A surface rich in threonine, glycine and small hydrophobic side chains poses an awkward chemical problem: a binder has to cover the nonpolar patches while still satisfying the hydroxyls and backbone groups between them. The site here, made of short strands and their neighbouring loops, is such a surface. It belongs to a carboxypeptidase-like regulatory domain-containing protein from Algoriphagus, and the sequence may represent just one domain. Every structure and binding outcome below is computed, and none is measured.

Target: MDKPTATPIVRGQIINKDASPIIGATVIVEGTTTGTVSDANGFFELDLSLFTKKGVTLMLHYIGKETKSVDLKIIDLPKSLGQIKLKDALLK

Starting antibody Fv: VH: QVQLVQSGAEVKKPGASVKLSCKASGFIFTNYAISWVRQAPGQGLEWMGEIITIIDSANYAQKFQGRVTITADTSTSTAYMELSSLRSEDTAVYYCARVPIGNLQSRSSLNKDIFDSWGQGTLVTVSS VL: DIQMTQSPSSLSASVGDKVTITCHASQGIYNALAWYQQKPGKAPKPLIYATSKLQSGVPSRFSGGGSGADYTLTISSLQPEDFATYYCQQRGDSPYTFGQGTKVEIK

This is the structural model for those sequences.
Amino acid sequence: MDKPTATPIVRGQIINKDASPIIGATVIVEGTTTGTVSDANGFFELDLSLFTKKGVTLMLHYIGKETKSVDLKIIDLPKSLGQIKLKDALLK
Amino acid sequence: QVQLVQSGAEVKKPGASVKLSCKASGFIFTNYAISWVRQAPGQGLEWMGEIITIIDSANYAQKFQGRVTITADTSTSTAYMELSSLRSEDTAVYYCARVPIGNLQSRSSLNKDIFDSWGQGTLVTVSS
Amino acid sequence: DIQMTQSPSSLSASVGDKVTITCHASQGIYNALAWYQQKPGKAPKPLIYATSKLQSGVPSRFSGGGSGADYTLTISSLQPEDFATYYCQQRGDSPYTFGQGTKVEIK
């Protein structure tokens, strides 16, 4: 069934607005327990080989930050999202 | 030291609702999803739904959609499951269980995608 | 929903026997399969995740295998404490359904 292909991995670096890394940010596939956390340099890597749907939504979460959603097509993986800036959450 | 302690047994009439609690201790609550699994007498295990604690997002099996609500209170490390419009076939032991939130596939995956700790179960009896 | 069918529904075995339980998924689940052991009156206990990876503290006589839609749990030499009901669970797609269970009894 499965052919040898590049592993459908998504990568990125989660940063503050001043470009400093955000350590321990949660990256999770919406509606699932599939996820990871950013490392000491803000990098994450998530293997999406279990997903057969055409697309998934990543949720990037960190306390005090506005949660960010990123829509992905599985066919476009492997892919780097580059640097992803999280905005401070608005307190109302 | 990891514990999930559930609320006590309930006896309900058809048409009522029940709300069960599952208090977690000994681990970082937001590192885990909490699922609810039930087991009717003499029957197998049935997955009902889960709460992804860190993002406060619940998923439900379609069979229970519209009747079940799963929530969590991170300040008390407690998950809840409410089941409405109870019927006699809802008589079961209801378990909460945790699963790590993490990567299922990687060269060095630490994500163990299994219910690695379970509550003691709560019997809910629905009878007229 | 992915239907999980275990086989057999029950079996009788003696201490020392090799026991194999199978689990069939109604579609491929990409090795996202867990096994649990349950004794009467107790919550299930985790055995194996990701098809073949042993949960911490599980004896090495337990092993898992399979791929695609077909998976197995093997107990290489049955011990007295292994008489229980065993469940598979697929974790490939929500809802994360269980098999109907396999009861392993003393012959």

Numbering runs sequentially along each chain and follows no antibody scheme. In the starting model, heavy-chain I54, I55 and I101 cover target T26, I28 and H61, and heavy-chain N59 hydrogen-bonds to the backbone of target G31. In CDR-H3, heavy-chain G102 and N103 pair backbone to backbone with target T33 and G35, while R107 forms a salt bridge with target E45 and lies near the like charge of target R11. Light-chain Y30 rests against target T52. This design is the current lead until a mutant outranks it.

Heavy-chain S106N changes a CDR-H3 serine that has no lasting contact with the target. The mutant shows about the same predicted binding as the current lead and is set aside. The asparagine finds no partner either. The salt bridge from heavy-chain R107 to target E45 disappears, which suggests that this pairing contributes little.

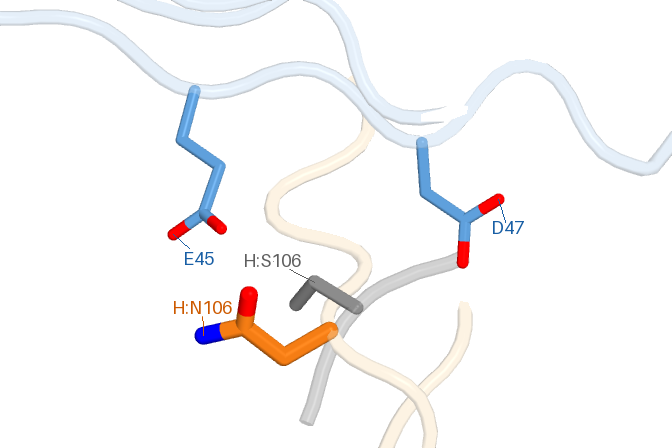
Heavy-chain S106N with target E45 and D47; in the close-ups the old side chain is gray, the new one orange and the target's residues blue. Here and below, any dashes link polar atoms that lie close in one sampled model; the text counts only contacts that most of the models share.

Heavy-chain G102R puts an arginine in place of the glycine whose backbone bonds to that of target T33. Predicted binding deteriorates, and the edit is dropped. The mutant has no reliable pose from which to read contacts. A plausible explanation is that close backbone pairing leaves no room for a long side chain.

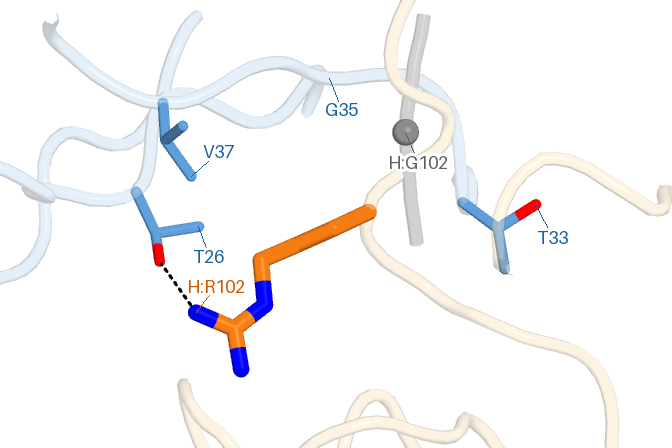
Heavy-chain G102R with target T26, T33, G35 and V37.

The next mutant is heavy-chain I55V + I101R + L104D + light-chain Y96F. Heavy-chain I55 lies against target I28 and H61, I101 also meets target I28, and L104 has no steady contact; light-chain Y96 grazes target G31 and T32. The result is a large loss in predicted affinity, and the current lead stays. No trustworthy pose emerges. Bringing a charged arginine to a hydrophobic contact is a reasonable suspect, but its effect cannot be separated from the others.

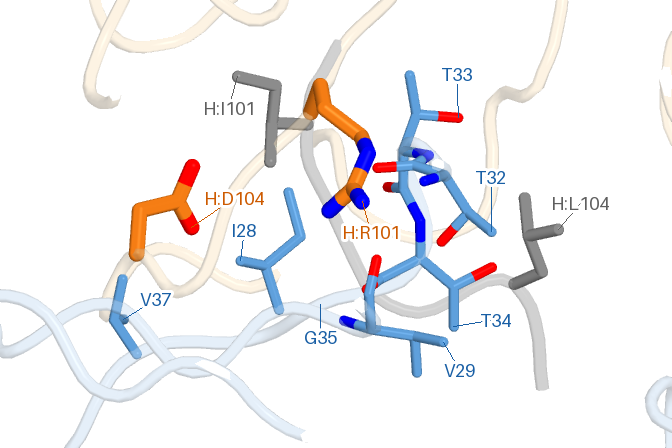
Heavy-chain I101R + L104D, laid onto the earlier design's pose, with target I28, V29, T32 to G35 and V37.

Light-chain A32V enlarges a CDR-L1 alanine that makes no regular contact with the target. Following this edit, the binder is expected to bind more tightly, and the mutant becomes the current lead. The valine reaches target L50, and elsewhere heavy-chain D113 gains a hydrogen bond to target T33. The added methyl groups probably fill a gap beside the leucine that alanine is too short to span.

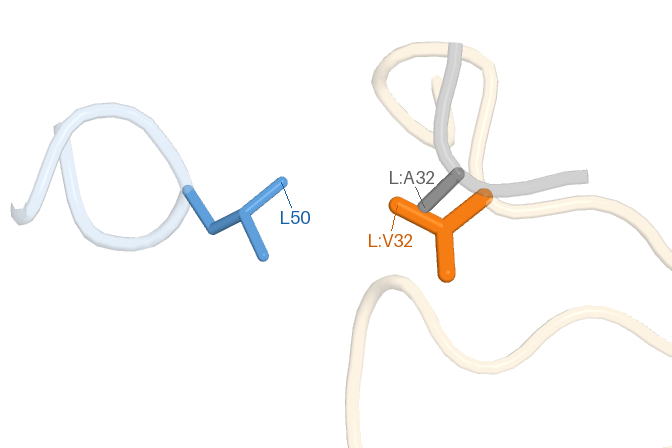
Light-chain A32V with target L50.

Heavy-chain A33Q + P100Y + light-chain Q27Y + R91Y comes next. Heavy-chain A33 and P100 and light-chain R91 all brush target T33, while light-chain Q27 has no stable contact. After these edits, the binder shows a large predicted loss in affinity, and none is kept. The model cannot place the mutant with confidence. Bulkier groups may overcrowd the space around target T33, and losing the proline may reshape CDR-H3, but no single edit can be blamed.

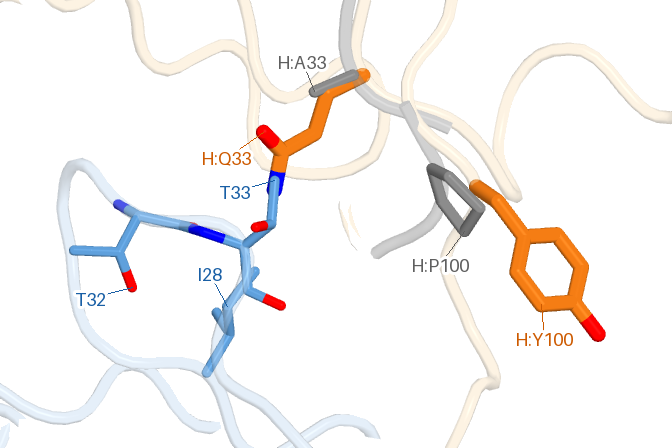
Heavy-chain A33Q + P100Y, laid onto the earlier design's pose, with target I28, T32 and T33.

Light-chain Y30K replaces a tyrosine that now leans on target L50 and hydrogen-bonds to target T52. The computed binding call is a gain, making this the current lead. The lysine keeps the contact with target L50 and bonds to the backbone of target S49; heavy-chain R107 also gains a salt bridge with target D39. Lysine likely suits this loop because its hydrocarbon stem can lie along the leucine while its amine reaches a backbone carbonyl.

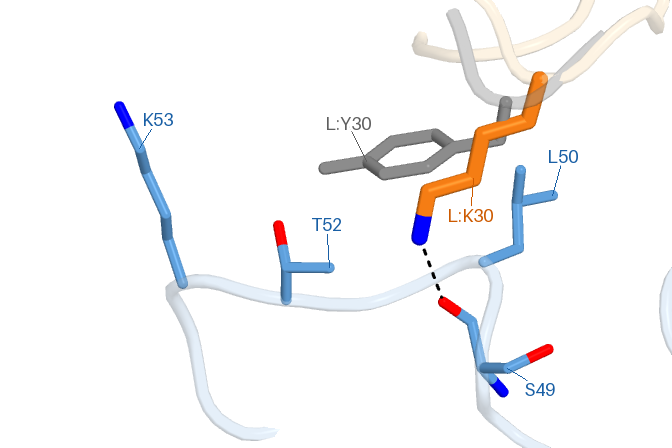
Light-chain Y30K with target S49, L50, T52 and K53.

Heavy-chain S108T adds a methyl group to a CDR-H3 serine that only skims target T36. Modelled binding is essentially unchanged, so the serine stays. The threonine makes no steady contact, and the position appears too peripheral for so small a change to matter.

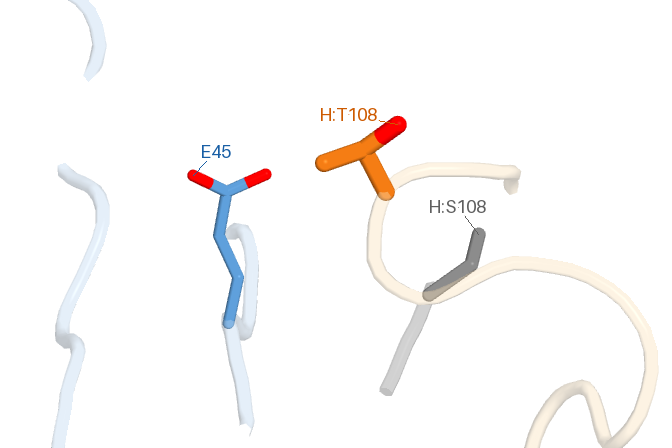
Heavy-chain S108T with target E45, the old binder laid onto the new pose.

Heavy-chain N103G removes the side chain of a residue that, in the current lead, only lightly touches target G35, T36 and V37. Predicted binding improves, and the edit is carried forward. The glycine touches the same residues just as lightly, but its neighbour, heavy-chain G102, gains a backbone pairing with target G35. Hydrogen bonds also appear from the backbone of heavy-chain I54 to target H61, and from light-chain Y96 to the backbone of target G31. Glycine's small size and flexibility may let CDR-H3 settle against the strand.

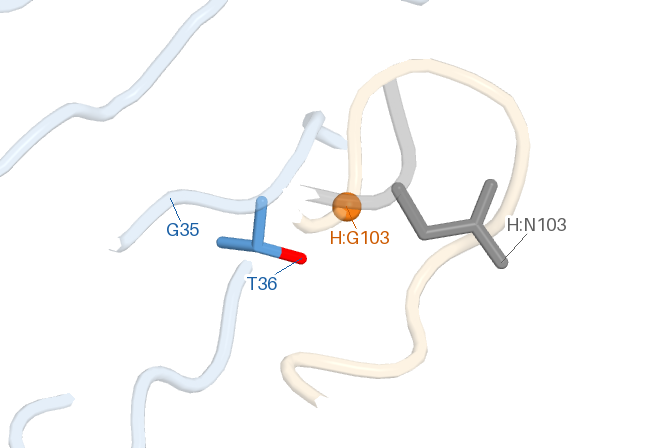
Heavy-chain N103G with target G35 and T36.

Heavy-chain I54Q alters the CDR-H2 isoleucine that sits on target T26 and bonds through its backbone to target H61. The mutant gives a predicted affinity loss and is discarded. The glutamine keeps both contacts and adds one with target I28, as does heavy-chain I52, so the contacts alone do not explain the result. There may be a cost to partly burying a flexible polar amide where a branched hydrocarbon fits.

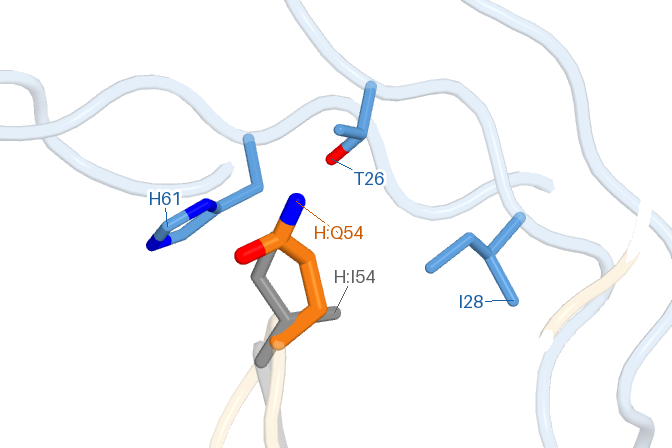
Heavy-chain I54Q with target T26, I28 and H61.

Heavy-chain D56N + L110G removes a charge from CDR-H2 and a hydrophobic side chain from CDR-H3, neither in steady contact with the target. Following these edits, the binder is predicted to bind more tightly, and it takes over as the current lead. Neither new residue engages the target, although heavy-chain R107 now lies against target V37. The benefit is presumably indirect, perhaps through loop shape or charge, and cannot be assigned to either edit.

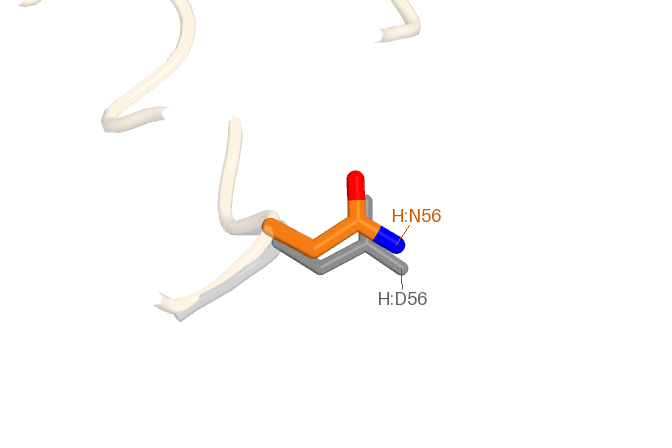
Heavy-chain D56N, with no target residue close enough to be drawn.

Heavy-chain I52V + I101V + G103N + R107Y edits both CDR-H2 and CDR-H3. Heavy-chain I52 contacts target I28, I101 contacts target I28 and T33, and G103 skims target G35 to V37. Heavy-chain R107 hydrogen-bonds with target T36 and V37 and lies across target V37 and D39. After these edits, computed affinity falls, and the current lead stands.

Heavy-chain V101 keeps its contacts, V52 only grazes target I28 and T32, and N103 only grazes target G35. Heavy-chain Y107 covers target V37, S38 and D39 without the arginine's hydrogen bonds, and L104 gains contact with target T26 and T36. The lost bonds and the returning asparagine are both plausible causes.

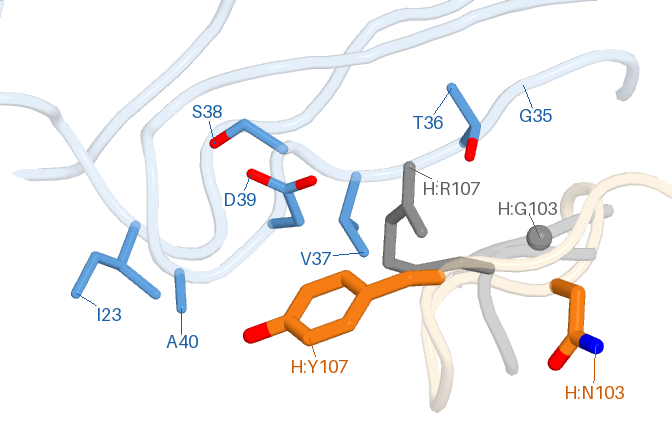
Heavy-chain R107Y + G103N with target I23 and G35 to A40.

Heavy-chain I52V + I101V + light-chain G92Q + Y96F trims the same isoleucines over target I28 and edits CDR-L3. There, light-chain G92 has no persistent contact and Y96 brushes target G31 and T32. The predicted binding call is a gain, and all four edits enter the current lead.

Both valines keep the isoleucines' contacts. Light-chain Q92 hydrogen-bonds to the backbone of target L50, and F96 just grazes target G31. Heavy-chain N111 gains a bond to target T34, light-chain K30 meets target T52, and light-chain D93 trades its salt bridge with target K53 for packing. The glutamine's bond is an attractive explanation, though it is not tested alone. The valines are tolerated here, which points toward G103N or R107Y as the trouble in the preceding mutant.

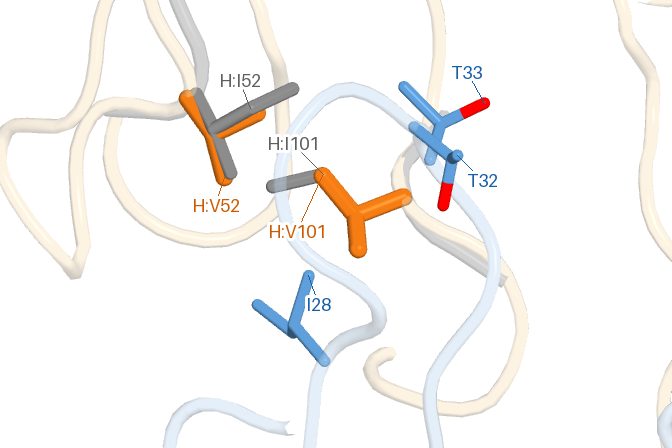
Heavy-chain I101V + I52V with target I28, T32 and T33.

Heavy-chain S57K lengthens a CDR-H2 serine that is in faint contact with target E30. The mutant shows about the same predicted binding and is not adopted. The lysine does form a salt bridge with target E30, but the cost of desolvating the charges and ordering the side chain may cancel the benefit.

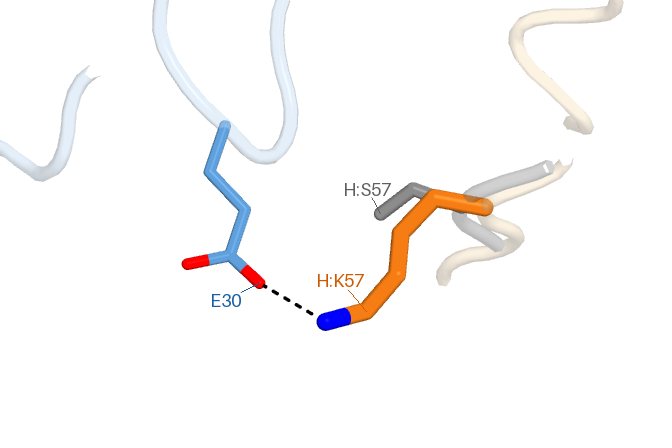
Heavy-chain S57K with target E30.

Heavy-chain V101H + G103N + L104E + R107N makes CDR-H3 polar in new places. Heavy-chain V101 rests on target I28 and T33, G103 and L104 lightly touch the target strands, and R107 bonds to the backbone of target V37 while covering V37 and D39. Predicted binding deteriorates sharply, and the edits are dropped.

The histidine keeps the valine's contacts, but heavy-chain N103 only skims target T36 and V37, and E104 and N107 have no steady partners. Heavy-chain G102 loses its bond to target G35, and light-chain D93 leaves target K53. The loop seems to lose its hold along the strand, with the blame unresolved among the edits.

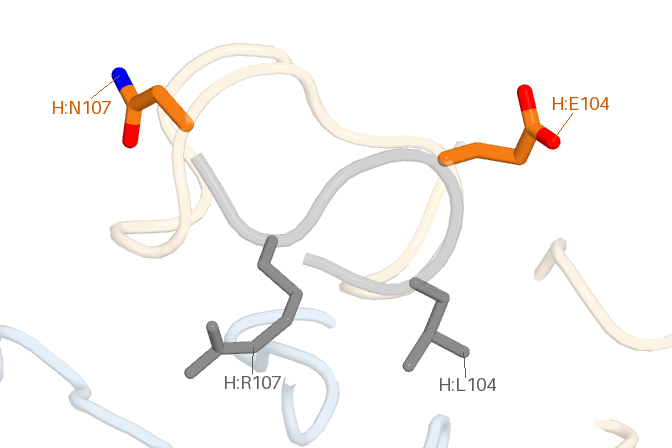
Heavy-chain R107N + L104E, with the old binder laid onto the new pose and no target residue close enough to be drawn.

Heavy-chain G103N + light-chain D93E changes the glycine beside target G35 to V37 and the aspartate that bonds to target T52 and rests on target K53. The outcome is a predicted affinity loss, so the current lead is retained. The longer glutamate keeps the contact with target K53 but not the bond to T52. The asparagine only grazes target G35, and heavy-chain G102 again loses its pairing there. Either edit could contribute, though the earlier gain from N103G alone implicates the asparagine.

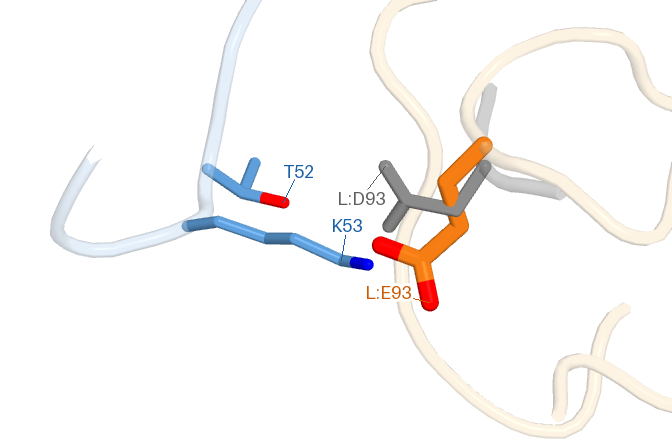
Light-chain D93E with target T52 and K53.

The best design overall carries heavy-chain I52V + D56N + I101V + N103G + L110G and light-chain Y30K + A32V + G92Q + Y96F. Its predicted binding is far better than that of the start, and its interface is modelled with confidence.

Final design: VH: QVQLVQSGAEVKKPGASVKLSCKASGFIFTNYAISWVRQAPGQGLEWMGEIVTIINSANYAQKFQGRVTITADTSTSTAYMELSSLRSEDTAVYYCARVPVGGLQSRSSGNKDIFDSWGQGTLVTVSS VL: DIQMTQSPSSLSASVGDKVTITCHASQGIKNVLAWYQQKPGKAPKPLIYATSKLQSGVPSRFSGGGSGADYTLTISSLQPEDFATYYCQQRQDSPFTFGQGTKVEIK

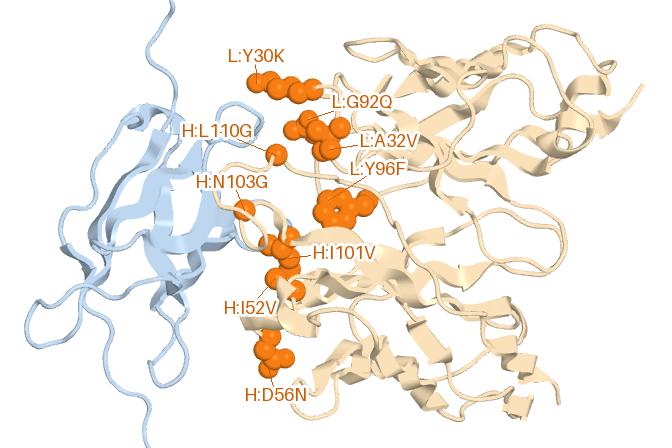
The final complex, with the target pale blue, the binder pale orange and side chains that differ from the start as orange spheres.

Against this target, the predictions favor compact hydrophobic side chains at heavy-chain 52, 54, 55 and 101, covering target T26, I28, T33, M59 and H61. They favor glycines at heavy-chain 102 and 103, with G102 pairing to the backbone of target T33 and G35. The best-ranked design keeps heavy-chain R107 along target V37 and D39, with heavy-chain N111 and D113 bonding to target T34 and T33. At the target loop from S49 to K53, the models prefer valine at light-chain 32 and polar groups of suitable reach: light-chain K30 and Q92 for the backbone, and D93 for target T52.

The predictions argue against arginine at heavy-chain 102, asparagine at 103 and glutamine at 54. Less certainly, since the evidence comes from combined edits, they discourage crowding target T33, bringing charge to target I28 and replacing heavy-chain R107. An added salt bridge to target E30 brings no clear predicted benefit.